The target is a nuclear transport factor 2 family protein from Aureibaculum.

Target sequence: MSQMTFAQSNDELEIKEVIDVFFEGLHAGDTLKIKETVGGKVIMQSVNNSGLKSVIFSDFLKNIASINPETTKIKEKIISLNIKSDGVMANAWAPYEFYINSEFSHCGINSFQLIKIEGNWKIIYIIDTRRKDNCN

Starting binder sequence: QADDDFSVAAVFKLLNKAQILIRKSKDPALKAFFKRKYRDFVSELLYSTDDEDNPDERGARAFLERIIELLEAEQAQ

All structures here are computer models, and every effect on binding is predicted by scoring them, not measured.

## Step 1: Positions 19, 40 and 49

What does p.Gln19Thr/p.Asp40Glu/p.Thr49Tyr do to the starting binder? The variant is far inferior by the score, so the start remains the template, the best design so far.

In the template, Gln19 rests on target Thr71, Asp40 forms a salt bridge with target Lys132, and Thr49 hydrogen-bonds to the backbone of target Ile56. The variant cannot be placed reliably, so which swap does the harm is unknown.

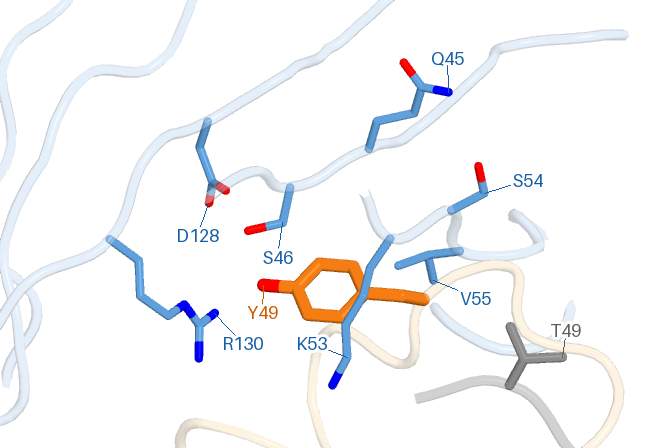
Binder swap p.Thr49Tyr, overlaid on the template's pose, with the old side chain gray, the new one orange, and target residues including Lys53, Val55 and Arg130 blue. Throughout, dashed lines are the polar contacts of just the one model drawn; some don't hold up in repeat predictions, and the text doesn't count them.

## Step 2: Positions 12, 35 and 43

How does p.Phe12Thr/p.Lys35Asn/p.Ser43Lys fare? By the score it is far inferior, and it is dropped.

The swaps shrink the side chain lying against target Asn63 and Ser66, remove a charge paired with target Glu103, and put a positive charge near target Arg130. Any of these could hurt, but there is no trustworthy model of the complex to distinguish them.

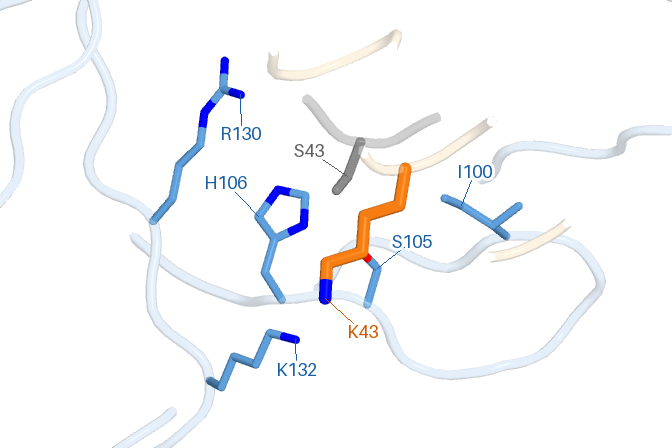
Binder swap p.Ser43Lys beside target His106, Arg130 and Lys132.

## Step 3: Positions 38, 40 and 42

What follows from p.Tyr38Trp/p.Asp40Ser/p.Val42Ala? The result is far inferior by the score, leaving the template unchanged.

Binder Tyr38 normally hydrogen-bonds to target Thr72, while binder Val42 sits against target Thr72 and Ile100. Tryptophan lacks the hydroxyl, alanine fills less space, and serine cannot form a salt bridge with target Lys132. These remain possible causes, since the variant's placement is uncertain.

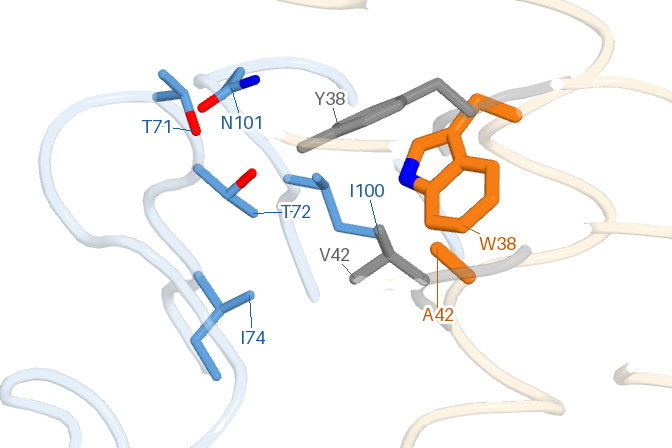
Binder swaps p.Tyr38Trp/p.Val42Ala with target Thr72, Ile74 and Ile100.

## Step 4: Positions 19 and 43

Does p.Gln19Asp/p.Ser43Val help or hurt? This pair is superior by the score and enters the template.

Binder Val43 lies against target His106, where serine had offered a backbone hydrogen bond to target Arg130. Binder Asp19 only grazes target Thr71. Elsewhere, binder Leu46 trades target Ile67 and Ile74 for Phe60, and binder Glu44 loses its salt bridge to target Lys53. The new nonpolar contacts may outweigh the losses, though neither swap is tested alone.

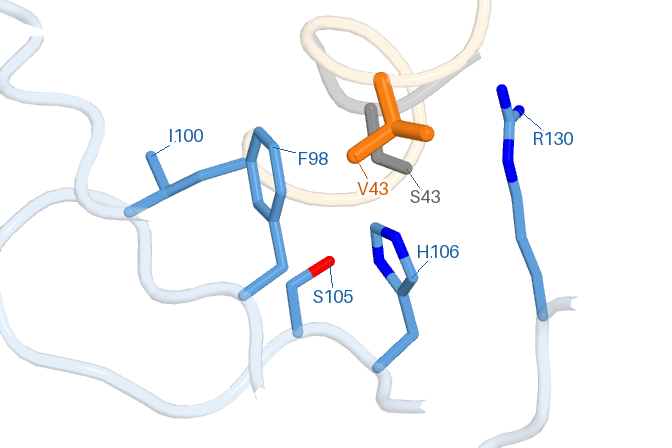
Binder swap p.Ser43Val among target Phe98, His106 and Arg130.

## Step 5: Positions 19 and 46

Where does p.Asp19Met/p.Leu46Ile leave the design? It is superior by the score, and both swaps carry forward.

Binder Met19 restores contact with target Thr71. Binder Ile46 keeps the backbone bond to target Asn63 and the contacts with Phe60 and Ile64, while also reaching target Ile67 and Ile74. Isoleucine branches closer to the backbone than leucine, a shape that may suit this hydrophobic patch. New hydrogen bonds from binder Asn16 to target Asn68 and binder Arg23 to the backbone of target Glu70 could also contribute.

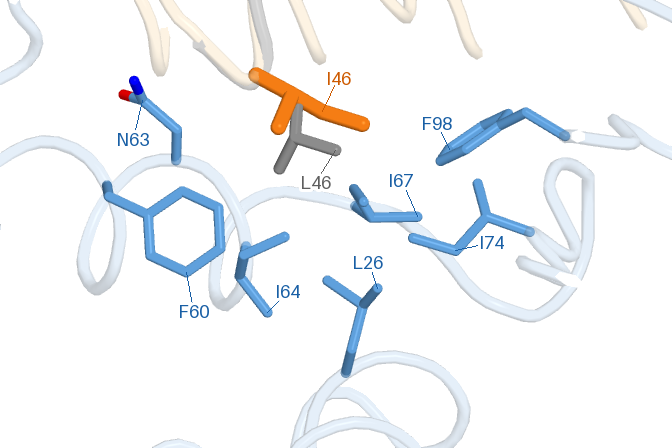
Binder swap p.Leu46Ile with target Phe60, Ile64, Ile67 and Ile74.

## Step 6: Positions 47 and 49

What is the effect of p.Tyr47Phe/p.Thr49Asn? The variant is about level by the score, so the template stays.

Binder Phe47 preserves tyrosine's contacts with target Lys53, Phe60 and Arg130, suggesting that the hydroxyl matters little. Binder Asn49 hydrogen-bonds to the target backbone at Ser54 and Ile56, which threonine only brushes in this template. Those added bonds bring no evident net gain.

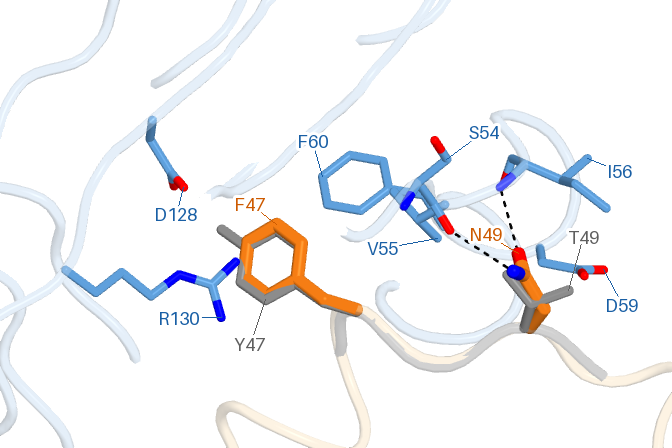
Binder swaps p.Tyr47Phe/p.Thr49Asn near target Ser54, Ile56, Phe60 and Arg130.

## Step 7: Positions 9, 12 and 23

How does the first helix take p.Ala9Glu/p.Phe12Ile/p.Arg23Gln? Superior by the score, this variant becomes the template.

Binder Ile12 covers target Asn63, Ser66 and Ile67 as phenylalanine did. Binder Glu9 hardly meets the target, and Gln23 gives up arginine's bond to target Glu70. Hydrogen bonds also rearrange: binder Asn16 switches to the target backbone at Ser66 and Asn68, and binder Tyr38 moves from target Thr72 to Asn101. The helices may settle better, but no single swap can take the credit.

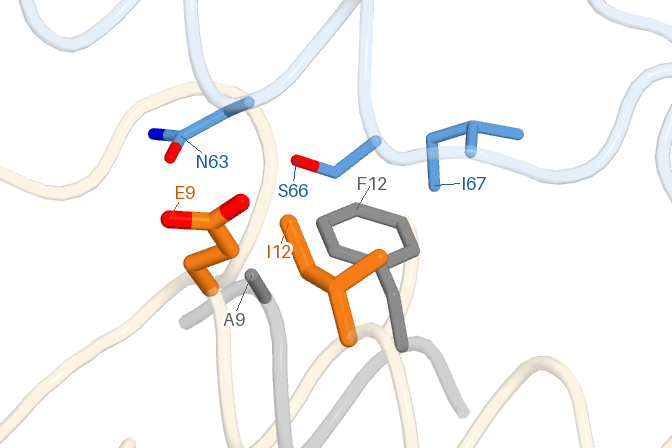
Binder swaps p.Phe12Ile/p.Ala9Glu beside target Asn63, Ser66 and Ile67.

## Step 8: Positions 38, 47 and 49

What comes of p.Tyr38Leu/p.Tyr47His/p.Thr49Asn? It is far inferior by the score and is set aside.

No dependable pose emerges. In the template, Tyr38 engages target Ile100 and Asn101, and Tyr47 leans on target Phe60 and Arg130. Because binder Asn49 is tolerated in step 6, suspicion falls mainly on replacing the tyrosines with smaller side chains.

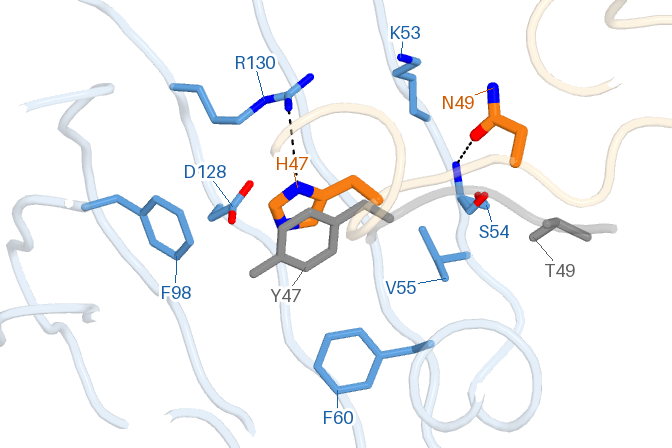
Binder swaps p.Tyr47His/p.Thr49Asn with target Ser54, Val55, Phe60 and Arg130.

## Step 9: Positions 12 and 15

How does p.Ile12Tyr/p.Leu15Met compare with the template? The score marks it as far inferior, and neither swap is kept.

Binder Tyr12 still meets target Ser66 and Ile67 but loses Asn63, while binder Met15 finds no lasting partner. Binder Asn16 exchanges its bonds to the target backbone for one to target Thr71, and binder Lys35 loses its salt bridge with target Glu103. A bulky, polar-tipped ring at position 12 may unsettle the helix.

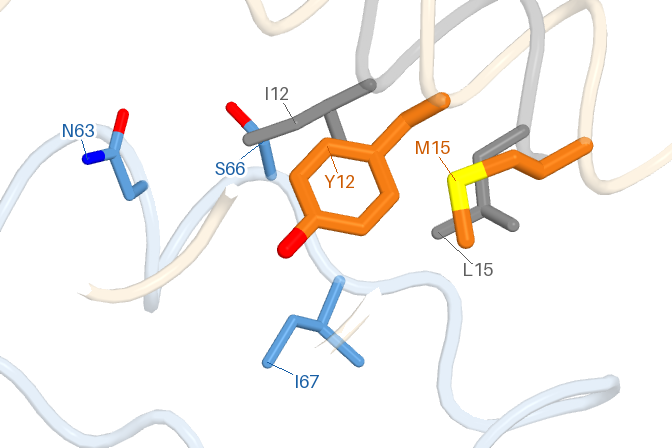
Binder swaps p.Ile12Tyr/p.Leu15Met near target Asn63, Ser66 and Ile67.

## Step 10: Positions 45 and 46

What happens with p.Leu45Lys/p.Ile46Leu? The design is far inferior by the score, so the template holds.

Both positions retain their backbone bonds to target Asn63, but binder Leu46 misses target Ile74, and binder Ile12 slips off target Asn63 and Ile67. This agrees with the preference for isoleucine suggested by step 5, although the new charge at binder position 45 may share the blame.

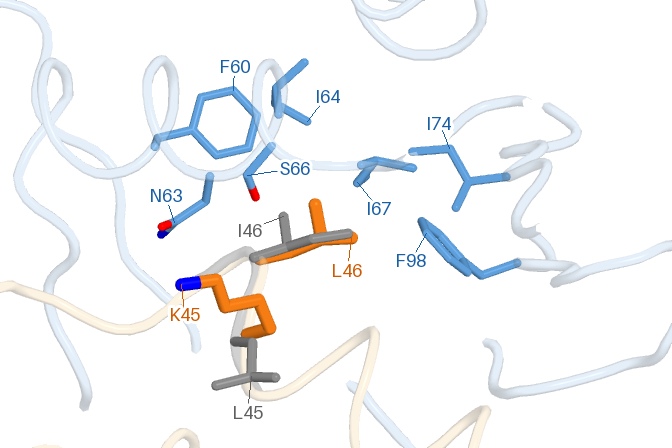
Binder swaps p.Ile46Leu/p.Leu45Lys among target Asn63, Ile64, Ile67 and Ile74.

## Step 11: Positions 49 and 54

How does the binder's loop respond to p.Thr49Leu/p.Asn54Glu? Far inferior by the score, the pair is discarded.

Binder Leu49 touches target Lys53 and Val55, but its side chain cannot hydrogen-bond to the backbone of target Ile56. Binder Glu54 makes no stable contact. The backbone bonds from binder Ile46 and Ser48 to target Asn63 also disappear, suggesting that the disturbance spreads beyond the swapped residues.

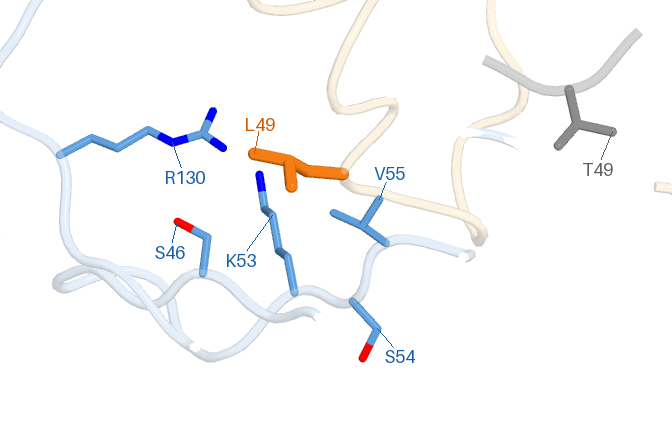
Binder swap p.Thr49Leu, with the old binder overlaid on the new pose, beside target Lys53, Ser54 and Val55.

## Step 12: Positions 48 and 49

What does p.Ser48Ala/p.Thr49Asn bring? The variant is superior by the score and takes over as the template.

Binder Ala48 keeps the bond to target Asn63, which uses the binder's backbone and needs no serine hydroxyl. Binder Asn49 bonds to the target backbone at Ser54 as well as Ile56, and rests on target Val55. Binder Val42 also gains target Ile74, and binder Tyr47 gains target Val55. An amide can both donate and accept hydrogen bonds, which suits exposed backbone, yet steps 6 and 8 suggest that any benefit depends on the surrounding sequence.

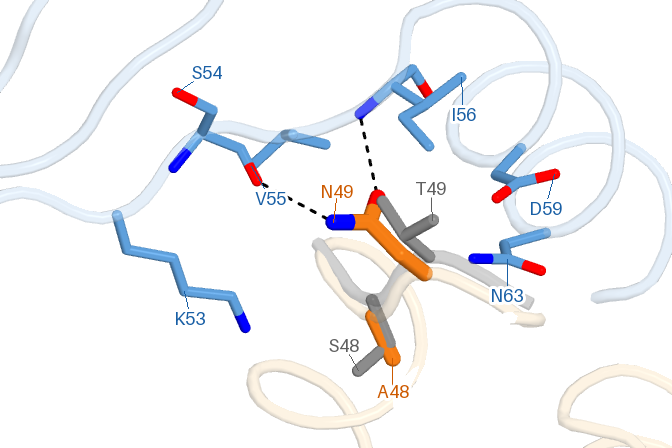
Binder swaps p.Thr49Asn/p.Ser48Ala with target Ser54, Val55, Ile56 and Asn63.

## Step 13: Positions 28, 35 and 38

Is p.Pro28Glu/p.Lys35Glu/p.Tyr38Leu a gain or a loss? It is inferior by the score and is not adopted.

Binder position 28 stays out of the interface. Reversing the charge at 35 removes a salt bridge to target Glu103, and binder Arg39 loses its own bridge to that residue. Binder Leu38 keeps neither of tyrosine's partners, target Ile100 and Asn101. Both charge mismatch and lost packing plausibly contribute.

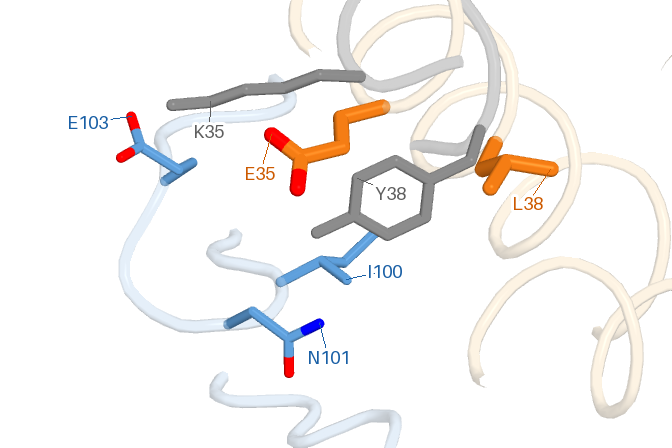
Binder swaps p.Tyr38Leu/p.Lys35Glu near target Ile100, Asn101 and Glu103.

## Step 14: Positions 46 and 52

Where does p.Ile46Pro/p.Glu52Tyr stand? By the score it is far inferior, and the template is retained.

Binder Pro46 keeps the backbone bond to target Asn63 and the contact with Ile64, but falls short of target Ile67 and Ile74. Binder Tyr52 has no consistent partner. Proline probably underfills the hydrophobic patch and may also distort the end of the helix.

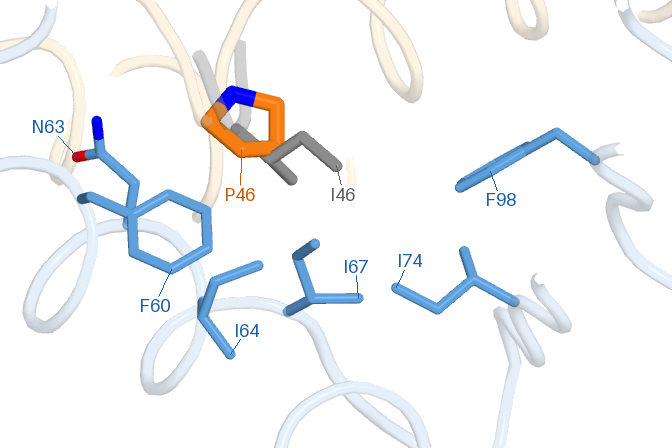
Binder swap p.Ile46Pro among target Asn63, Ile64, Ile67 and Ile74.

## Step 15: Positions 9, 49 and 50

What results from p.Glu9Arg/p.Asn49Tyr/p.Asp50Tyr? The combination is far inferior by the score and goes no further.

Binder Arg9 brings a positive charge close to target Lys62, while binder Tyr50 gives up aspartate's salt bridge to that lysine and lies on target Ile56. Binder Tyr49 meets target Lys53 and abandons the bonds to the target backbone. The new ring contacts seem a poor exchange for the loop's polar interactions.

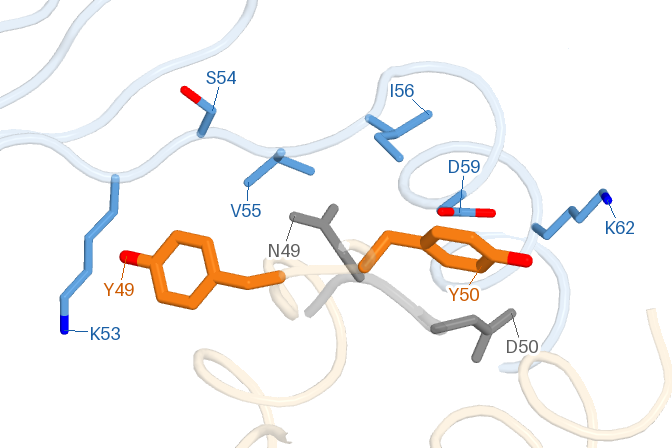
Binder swaps p.Asn49Tyr/p.Asp50Tyr with target Lys53, Ile56, Asp59 and Lys62.

## Step 16: Positions 38 and 39

How does p.Tyr38Phe/p.Arg39Ala turn out? It proves inferior by the score, so both swaps are left behind.

Binder Phe38 touches target Thr72 and Ile100 but lacks the hydroxyl to bond with target Asn101. Binder Ala39 still meets target Ile100, yet loses the salt bridge to target Glu103 and the bond to the backbone of target Phe104. Packing gained elsewhere apparently fails to compensate.

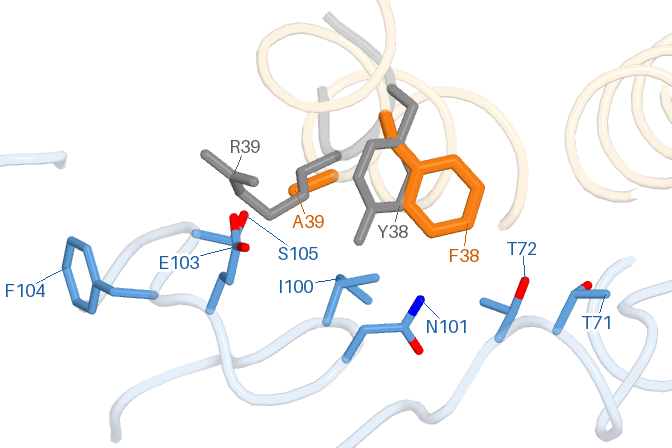
Binder swaps p.Tyr38Phe/p.Arg39Ala beside target Ile100, Asn101, Glu103 and Phe104.

## Step 17: Positions 35 and 45

What difference does p.Lys35Arg/p.Leu45Ile make? The variant is inferior by the score, and the template stands.

Binder Arg35 preserves the salt bridge to target Glu103, and binder Ile45 preserves the backbone bond to target Asn63, so the local contacts do not explain the drop. Indirect changes may matter: binder Val42 leaves target Ile74, and binder Asp51 approaches the similarly charged target Asp59.

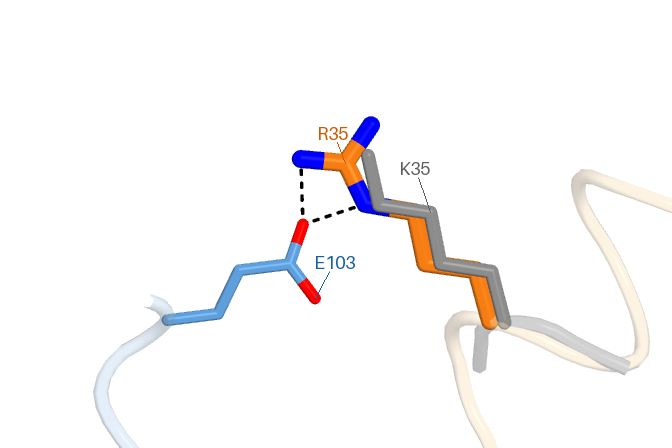
Binder swap p.Lys35Arg next to target Glu103.

## What the predictions favor

The best design overall comes from step 12. It is far superior to the start by the score, and its interface is modelled with confidence. It carries p.Ala9Glu/p.Phe12Ile/p.Gln19Met/p.Arg23Gln/p.Ser43Val/p.Leu46Ile/p.Ser48Ala/p.Thr49Asn.

Final binder sequence: QADDDFSVEAVIKLLNKAMILIQKSKDPALKAFFKRKYRDFVVELIYANDDEDNPDERGARAFLERIIELLEAEQAQ

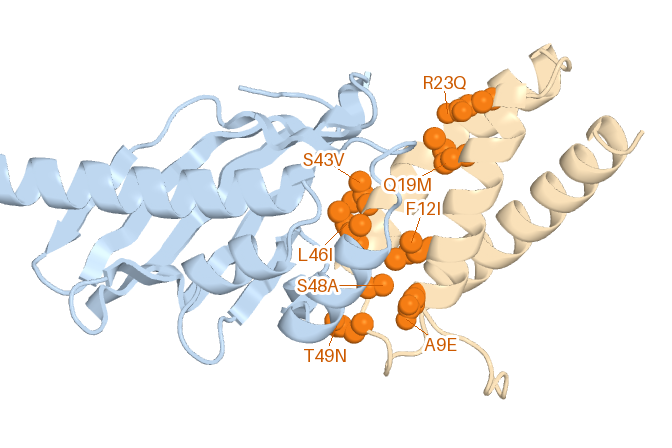
The whole final complex, with the target pale blue, the binder pale orange, and side chains that differ from the start as orange spheres.

Because swaps always come in groups, preferences at single positions are inferences. The predictions favor a closely fitted hydrophobic center: binder Ile46 against target Ile64, Ile67 and Ile74, valines at binder positions 42 and 43, and a tyrosine or phenylalanine ring at 47 against target Phe60 and Arg130. On the binder's first helix, they favor nonpolar Ile12 and Met19 around the hydrogen-bonding Asn16.

Polar partners surround this center. Target Asn63 bonds to the binder backbone at 45, 46 and 48, binder Asn49 to the target backbone, and binder Tyr38 to target Asn101. Binder Lys35 and Arg39 complement target Glu103, while binder Asp40 and Asp50 pair with target Lys132 and Lys62, respectively.

The predictions disfavor binders with threonine or tyrosine at 12, proline or a return to leucine at 46, leucine or tyrosine at 49, a replacement for Tyr38, or the loss of those complementary charges.